# Fitting a nanobody to the caspase-2 CARD

How can a nanobody's loops grip a helical surface where acidic side chains, an arginine, histidines and leucines lie close together? Polar groups need partners to replace the water they lose, while nonpolar ones favor being covered. This site on the CARD domain of human caspase-2 poses both problems at once.

Target sequence: MHPHHQETLKKNRVVLAKQLLLSELLEHLLEKDIITLEMRELIQAKVGSFSQNVELLNLLPKRGPQAFDAFCEALRETKQGHLEDMLLTT

Starting nanobody: EVQLVESGGGLVQPGRSLTLSCAASGFISDYNPVGWYRQAPGKQRELVAAIISRITYYADSVKGRFTISRDNAKNSIYLQMNSLRPEDTALYYCAISRRTGILGYNPEDYDYWGQGTQVTVSS

Co-folded model of the target and the binder:
């Protein structure tokens, strides 16, 4: 992931940890090859949405240069466009 | 590398409309910022409109009259210009940034530029 994308995720980490809805989002990220089946299992093993969101936010920076754009697209596709907008304006 | 070609400029009467097109050769995504700039004689190049994903920016002088859009299937960017005024007379450029995920407001934020298309609004 490019350094400026990592900085954007860092600046918005708490908002994302509180507000991300993962139920559909993880399937979109899996389809885009941004997460693996193993990573989805690791995320889903965390207790509570906040901990699950934190696990995803720990994994995303490691998923290559396309991960940020794919994450933004997945937010749009899962009716979380307000989070996409926040990331694109930070 | 991306190459940009603008078209759709011309001479029009005040109050009329024009649509500018920008054809891109090469891959661009919704997350590459795109801007339309204009430069009148003796003036600095100014940002008219910009778009990233669904987020748009318009200069106050054109807000409500101009609309930026993109068609990724055609790899093209458009500027719809309505209610044209003599002060809109300028050379219009499209520009694309290599840096995804952040909207650019300054010319230095954009890496690829077209040659421009002239818009002249005159009686």
């Amino acid at each position: 992931m490019h350094p400026h994308h990592q900085e954007t995720l860092k600046k918005n980490r708490v908002v994302l940890a509180k507000q991300l809805l993962l139920s559909e989002l993880l399937e979109h990220l899996l389809e885009k090859d941004i997460i693996t089946l193993e990573m989805r299992e690791l995320i889903q093993a965390k207790v509570g949405s906040f901990s699950q969101n934190v696990e995803l936010l720990n994994l995303l920076p490691k998923r290559g240069p396309q991960a940020f754009d794919a994450f933004c697209e997945a937010l749009r596709e899962t009716k979380q466009g307000h989070l996409e907008d926040m990331l694109l304006t930070t | 590398e991306v190459q940009l070609v603008e078209s759709g400029g011309g001479l029009v009467q005040p109050g009329r409309s024009l649509t500018l097109s920008c054809a891109a050769s090469g891959f661009i995504s919704d997350y590459n910022p795109v801007g339309w700039y204009r430069q009148a004689p003796g003036k600095q190049r100014e940002l008219v409109a910009a778009i990233i994903s669904r987020i748009t920016y318009y200069a106050d002088s054109v807000k409500g009259r101009f609309t930026i859009s993109r068609d990724n299937a055609k790899n093209s960017i458009y500027l719809q210009m309505n209610s044209l005024r003599p002060e809109d007379t300028a050379l219009y450029y499209c520009a694309i940034s290599r840096r995804t995920g952040i909207l650019g407001y300054n010319p230095e934020d954009y890496d690829y530029w077209g040659q421009g298309t002239q818009v002249t609004v005159s009686s």

All structures and outcomes here come from a structural model and, though plausible, remain untested by experiment. Numbering is sequential along each chain, not by an antibody scheme.

Initially, the binder's CDR1 loop sets Y31 against target D69, C72, E73 and L88. CDR2 meets the region around target E84 and D85, while CDR3 reaches target H4, H5 and D69.

## D30E

Q: What does lengthening this CDR1 acid do?

A: D30E is predicted to improve binding and enters the working design. Both acids form a salt bridge with target R76, while binder I55 loses its packing against target L88. Glutamate's longer reach may suit the bridge better.

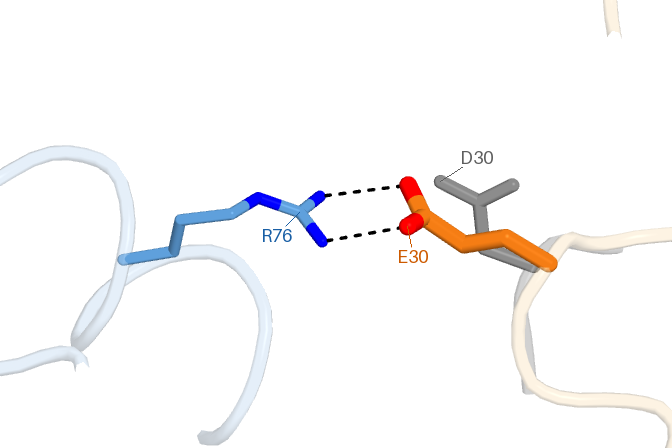
D30E beside target R76, with the old side chain gray, the new one orange and the target blue. Each close-up shows one of several predicted models, with close polar atoms joined by dashes; a bond that most other predictions lack is treated as absent in the text.

## E30R, I102R and G104A

Q: What follows from reversing that charge alongside two CDR3 substitutions?

A: With E30R, I102R and G104A, the variant is expected to be a far stronger binder and becomes the working design. R30 trades the salt bridge for packing against target R76, despite their like charges. R102, like the isoleucine, only grazes target H4 and L88, and position 104 has no lasting contact either way. These contacts do not explain the gain, and no single substitution can take the credit.

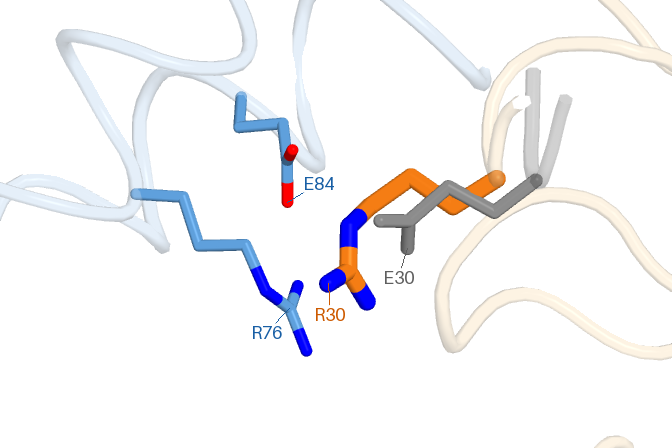
E30R with target R76 and E84.

## T100P

Q: How does proline fare in CDR3?

A: T100P is predicted to be severely damaging. T100 hydrogen-bonds to target H5 and D69, and through its backbone to target H4 and H5; the variant cannot be reliably placed. Proline lacks both a hydroxyl and a backbone NH, which probably dismantles this network.

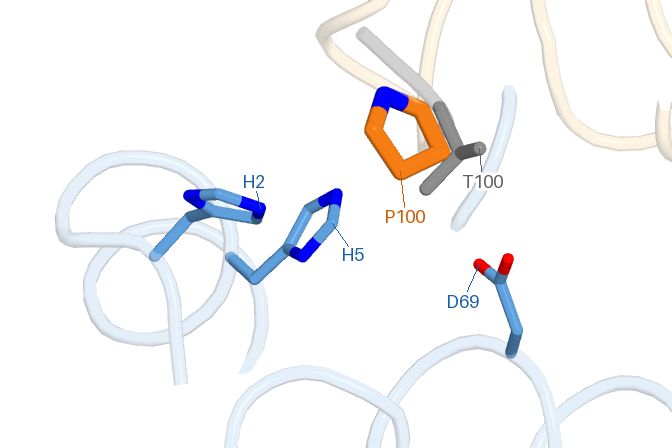
T100P with target H2, H5 and D69.

## I55K

Q: Does lysine suit a CDR2 position beside a target acid?

A: I55K is predicted to destabilize the complex greatly. Isoleucine rests against target D85 and T89, whereas lysine yields no dependable arrangement. Nonpolar packing may matter more here than a possible charge pair.

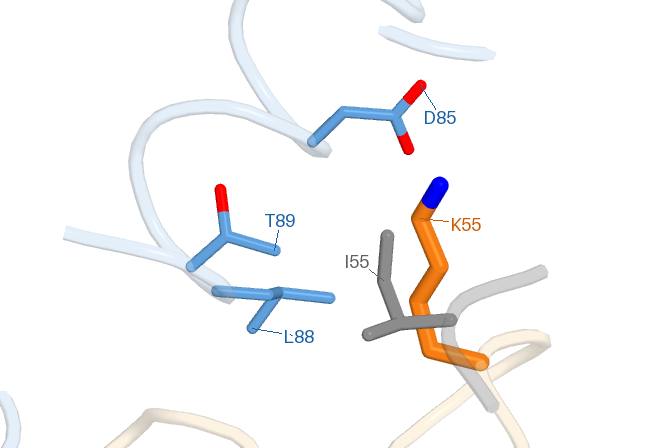
I55K with target D85, L88 and T89.

## R30L

Q: What if the binder's like charge beside target R76 is removed?

A: R30L is predicted to impair binding, so arginine stays. Leucine hardly reaches target R76, suggesting that arginine's packing outweighs the repulsion.

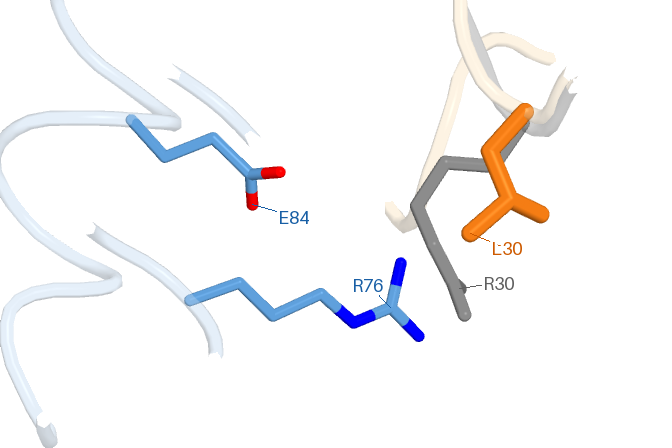
R30L with target R76 and E84.

## E108G

Q: Does this CDR3 glutamate's side chain matter?

A: E108G is predicted to be tolerated, but brings no gain and is not kept. Neither residue touches the target consistently, which likely explains the indifference.

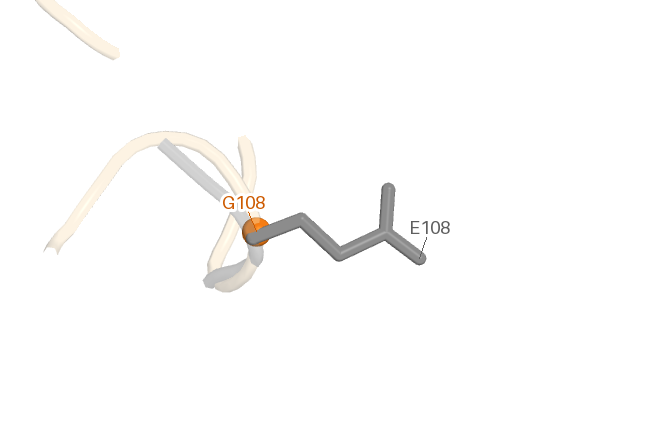
E108G, with no target residue near enough to draw.

## R102Y

Q: What does an aromatic ring do at binder position 102?

A: Predicted binding is essentially unchanged by R102Y, and arginine remains. Tyrosine lies against target H4, which arginine only brushes, but the closer contact brings no evident benefit.

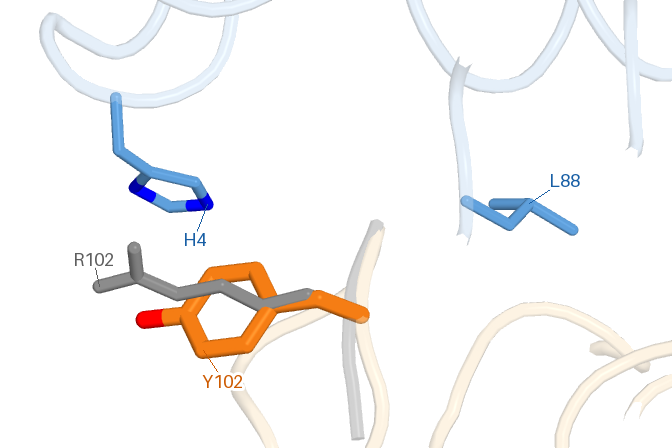
R102Y with target H4 and L88.

## S53A

Q: What happens when this CDR2 serine loses its hydroxyl?

A: S53A is predicted to be neutral and is not adopted. The hydrogen bond to target E84 disappears, leaving only faint contact. New interactions may compensate: binder R30 forms a salt bridge with target E84, and binder I52 and R102 settle against target L88 and H4, respectively.

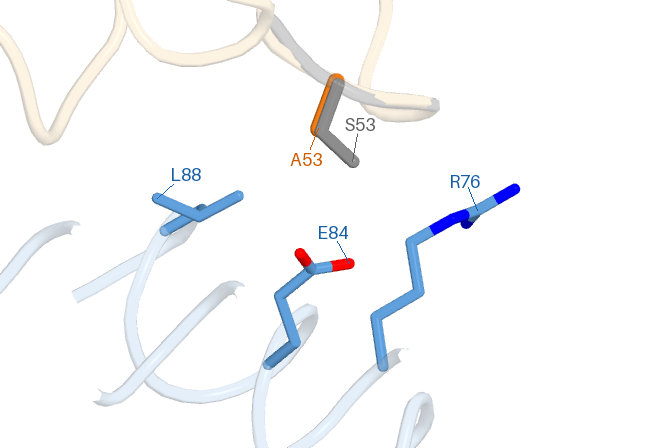
S53A with target R76, E84 and L88.

## R54N

Q: Can a short amide replace this CDR2 arginine?

A: The R54N variant is expected to bind about as well, and the working design stands. Arginine's salt bridge to target D85 and hydrogen bond to the target G81 backbone give way to a glancing contact with target R76. Binder R102 gains packing and a hydrogen bond with target H4, perhaps offsetting the loss.

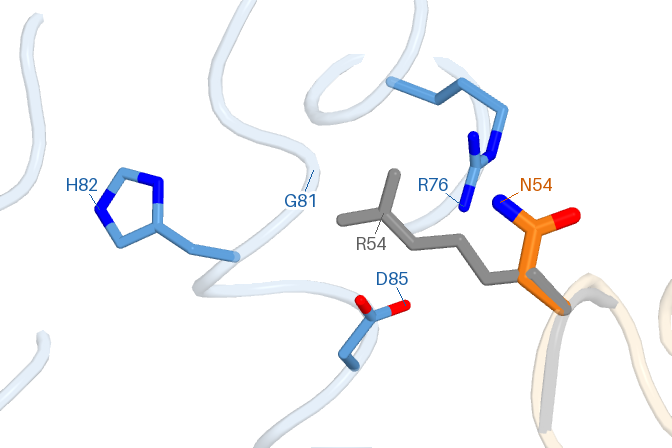
R54N with target R76, G81, H82 and D85.

## L103A

Q: What comes of trimming this CDR3 leucine?

A: L103A is predicted to impair binding severely. Leucine only skims target L88, yet with alanine no trustworthy binding geometry emerges. The contacts do not explain this; leucine may support the loop's shape.

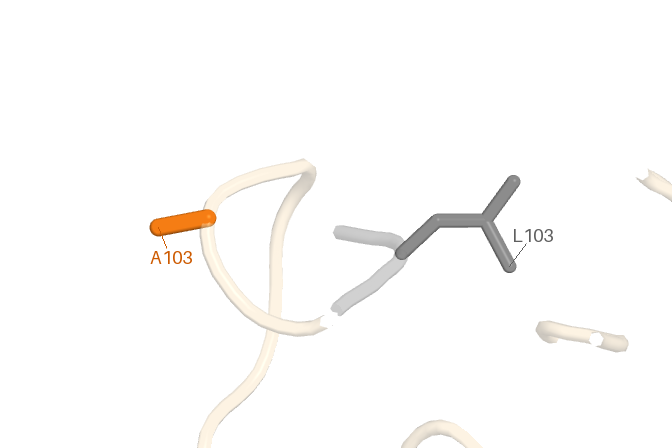
L103A, with the old binder overlaid on the new pose and no target residue close enough to show.

## R54H

Q: How does histidine compare with arginine at binder position 54?

A: R54H is expected to give a weaker binder. Histidine gives up the bonds to target G81 and D85 to pack and hydrogen-bond with target R76, while binder I55 regains target L88. Since asparagine loses the same bonds harmlessly, the ring's fit or the lack of compensation from binder R102 may be responsible.

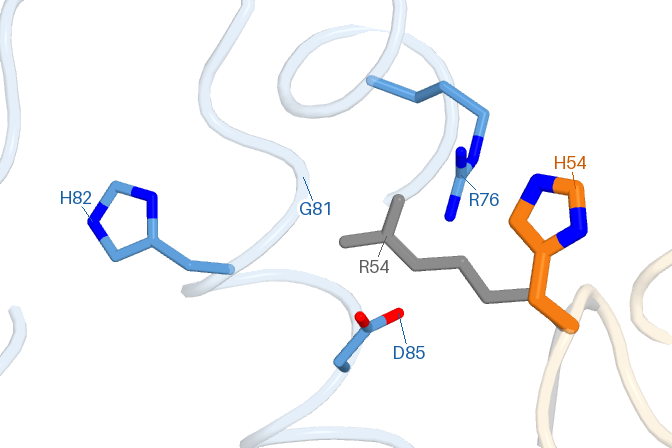
R54H with target R76, G81, H82 and D85.

## R30L, Y57V and R102Y

Q: How do substitutions across all three loops combine?

A: Together, R30L, Y57V and R102Y are predicted to be highly damaging. L30 scarcely meets target R76, position 57 still lacks lasting contact, and Y102 leans on target H4. Binder I52 and I55 gain packing with target L88, but binder T100 loses a hydrogen bond to target H5. R30L, unfavorable alone, probably contributes; the further loss cannot be assigned.

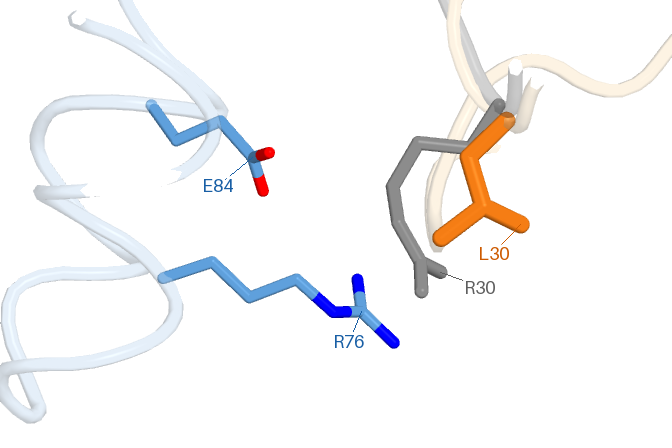
R30L with target R76 and E84.

## S53H

Q: What does a ring do in place of binder S53?

A: A large loss of binding is predicted for S53H. Serine hydrogen-bonds to target E84, while the histidine variant finds no convincing placement. Because alanine is tolerated, bulk is a likelier cause than the missing hydroxyl.

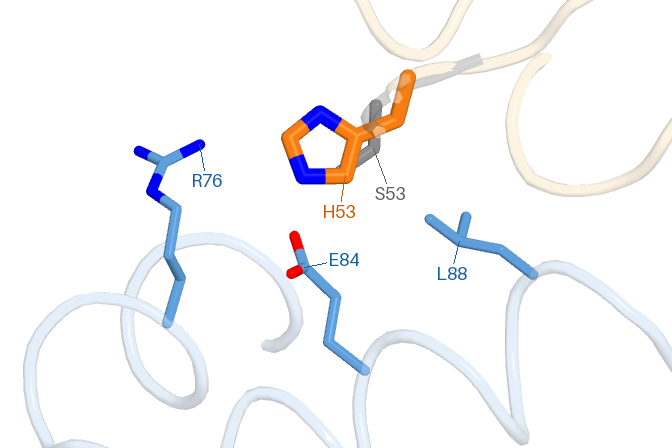
S53H with target R76, E84 and L88.

## T100Y

Q: Can tyrosine's hydroxyl stand in for threonine's?

A: T100Y is predicted to destabilize the complex sharply. No reliable arrangement replaces threonine's network with target H4, H5 and D69. The ring probably needs too much room and carries its hydroxyl too far out.

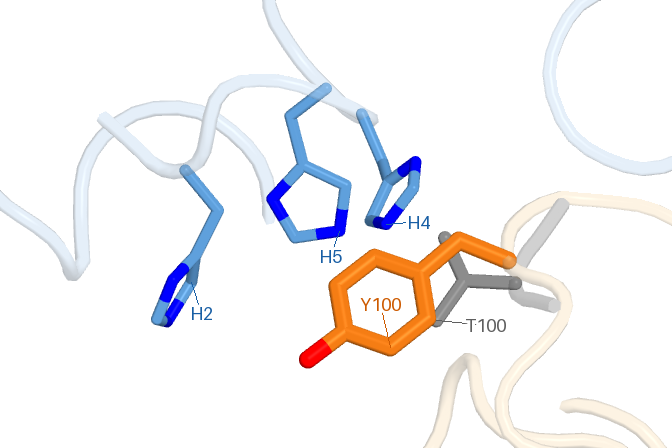
T100Y with target H2, H4 and H5, the old binder overlaid on the new pose.

## T100R

Q: What about a positive charge near target D69?

A: The T100R variant is expected to be a much weaker binder, and its position on the target is uncertain. Like proline and tyrosine, arginine seems unable to reproduce threonine's compact hydrogen bonding with target H5 and D69.

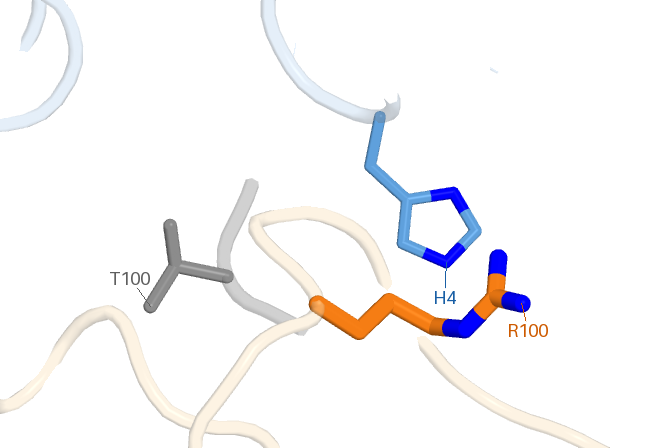
T100R with target H4, the old binder overlaid on the new pose.

## S53Q

Q: Does a long amide suit binder position 53?

A: S53Q is predicted to impair binding. Glutamine keeps the hydrogen bond to target E84 and adds packing against target L88, but other contacts shift. Binder R30 leaves target R76, and binder R54 packs there, losing its bond to target G81. This disturbance may outweigh the gains, including binder R102's new contacts with target H4.

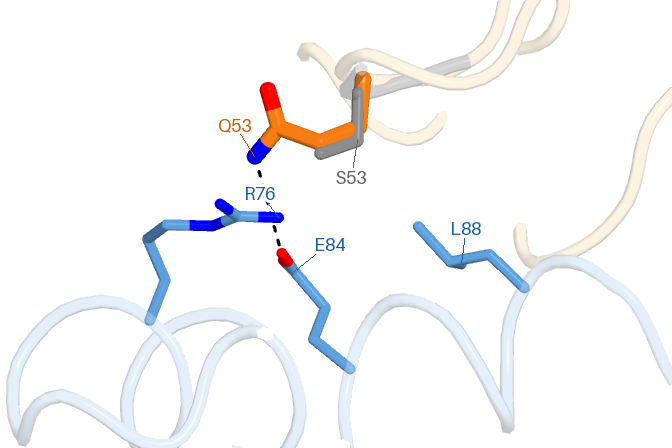
S53Q with target R76, E84 and L88.

## S53E

Q: How does an acid behave in the same place?

A: S53E is predicted to be damaging. Glutamate forms a salt bridge with target R76 and touches target L88, but serine's hydrogen bond to target E84 becomes a like-charge encounter. Binder R30 also loses its packing with target R76. These costs apparently exceed the value of new contacts made by binder R54, R99 and R102.

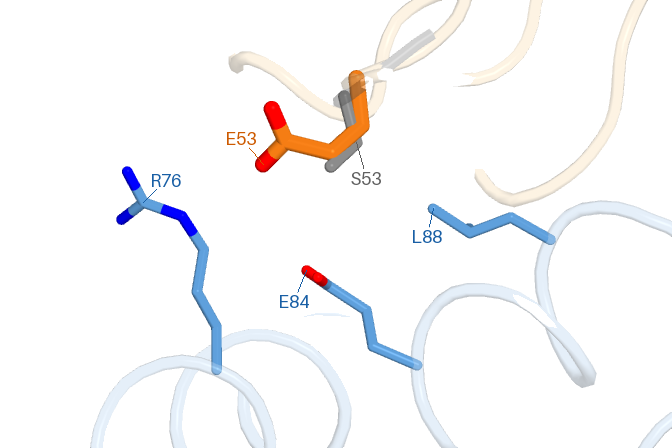
S53E with target R76, E84 and L88.

## S29R, Y31F and R54K

Q: What results from two conservative substitutions and an added CDR1 arginine?

A: S29R, Y31F and R54K are together predicted to weaken binding greatly, leaving no credible placement. Beforehand, S29 grazes target D69, Y31 hydrogen-bonds to target E84 and the backbone of target C72 and E73, and R54 pairs with target D85. Losing tyrosine's hydroxyl is a plausible cause, but no variant isolates it.

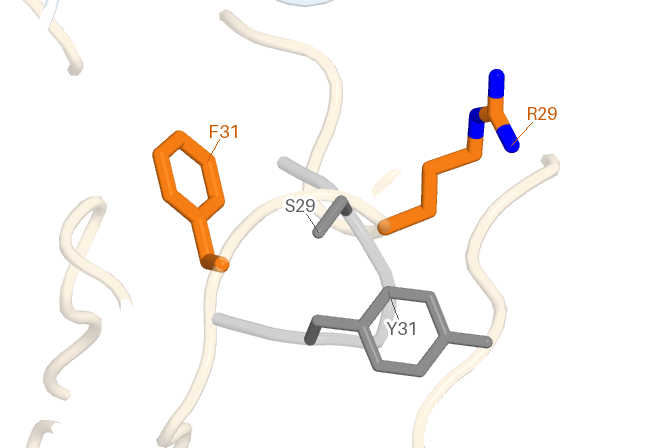
Y31F and S29R, with the old binder overlaid on the new pose and no target residue within drawing range.

## S53N

Q: What does a short amide do at binder position 53?

A: S53N is predicted to be slightly advantageous and joins the working design. Asparagine retains serine's hydrogen bond to target E84 and adds packing against target L88. Being shorter than glutamine, it may fit without displacing its neighbors.

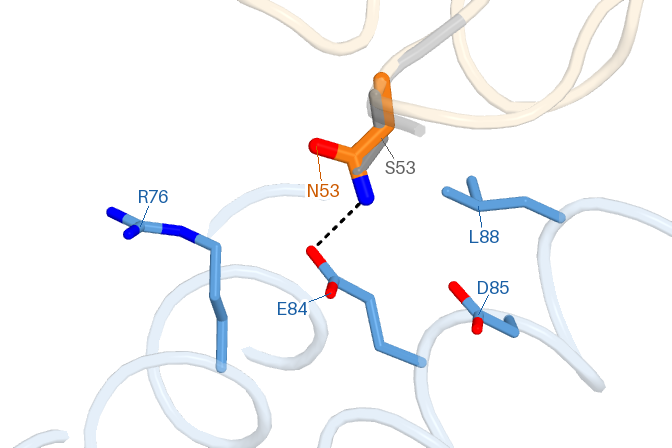
S53N with target R76, E84, D85 and L88.

## What this target wants

The best design carries D30R, S53N, I102R and G104A. It is expected to be a far stronger binder than the starting nanobody, with moderate confidence in its modelled interface.

Final sequence: EVQLVESGGGLVQPGRSLTLSCAASGFISRYNPVGWYRQAPGKQRELVAAIINRITYYADSVKGRFTISRDNAKNSIYLQMNSLRPEDTALYYCAISRRTGRLAYNPEDYDYWGQGTQVTVSS

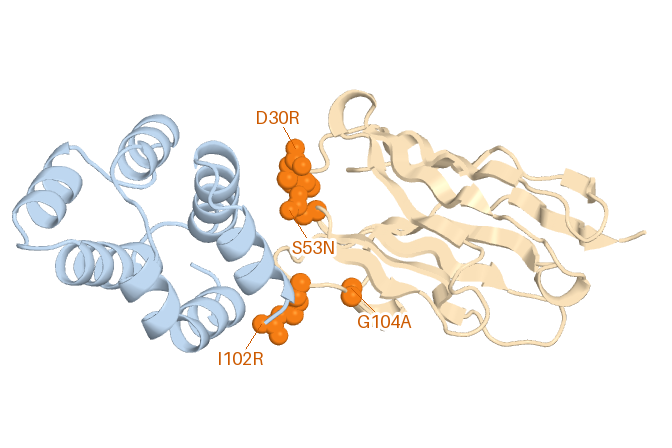
The whole final complex, with the target pale blue, the binder pale orange and side chains that differ from the start as orange spheres.

The predictions favor a compact, hydrogen-bonding threonine at binder position 100, facing target H4, H5 and D69. Binder Y31 spans the patch from target D69 to L88, though it is never changed alone. Nonpolar I55 and L103 appear worth preserving in the binder, even though L103 makes little contact.

At binder position 30, the predictions prefer arginine to leucine and glutamate to aspartate, suggesting that reaching target R76 matters. Position 53 favors a small side chain, with asparagine narrowly ahead. Position 54 accepts arginine or asparagine, and positions 102 and 108 tolerate the single substitutions tried.

The predictions argue against proline or bulk at binder position 100, lysine at 55, alanine at 103, histidine at 54, and long or ring-shaped side chains at 53. An added contact seems to help only when the surrounding interactions survive it.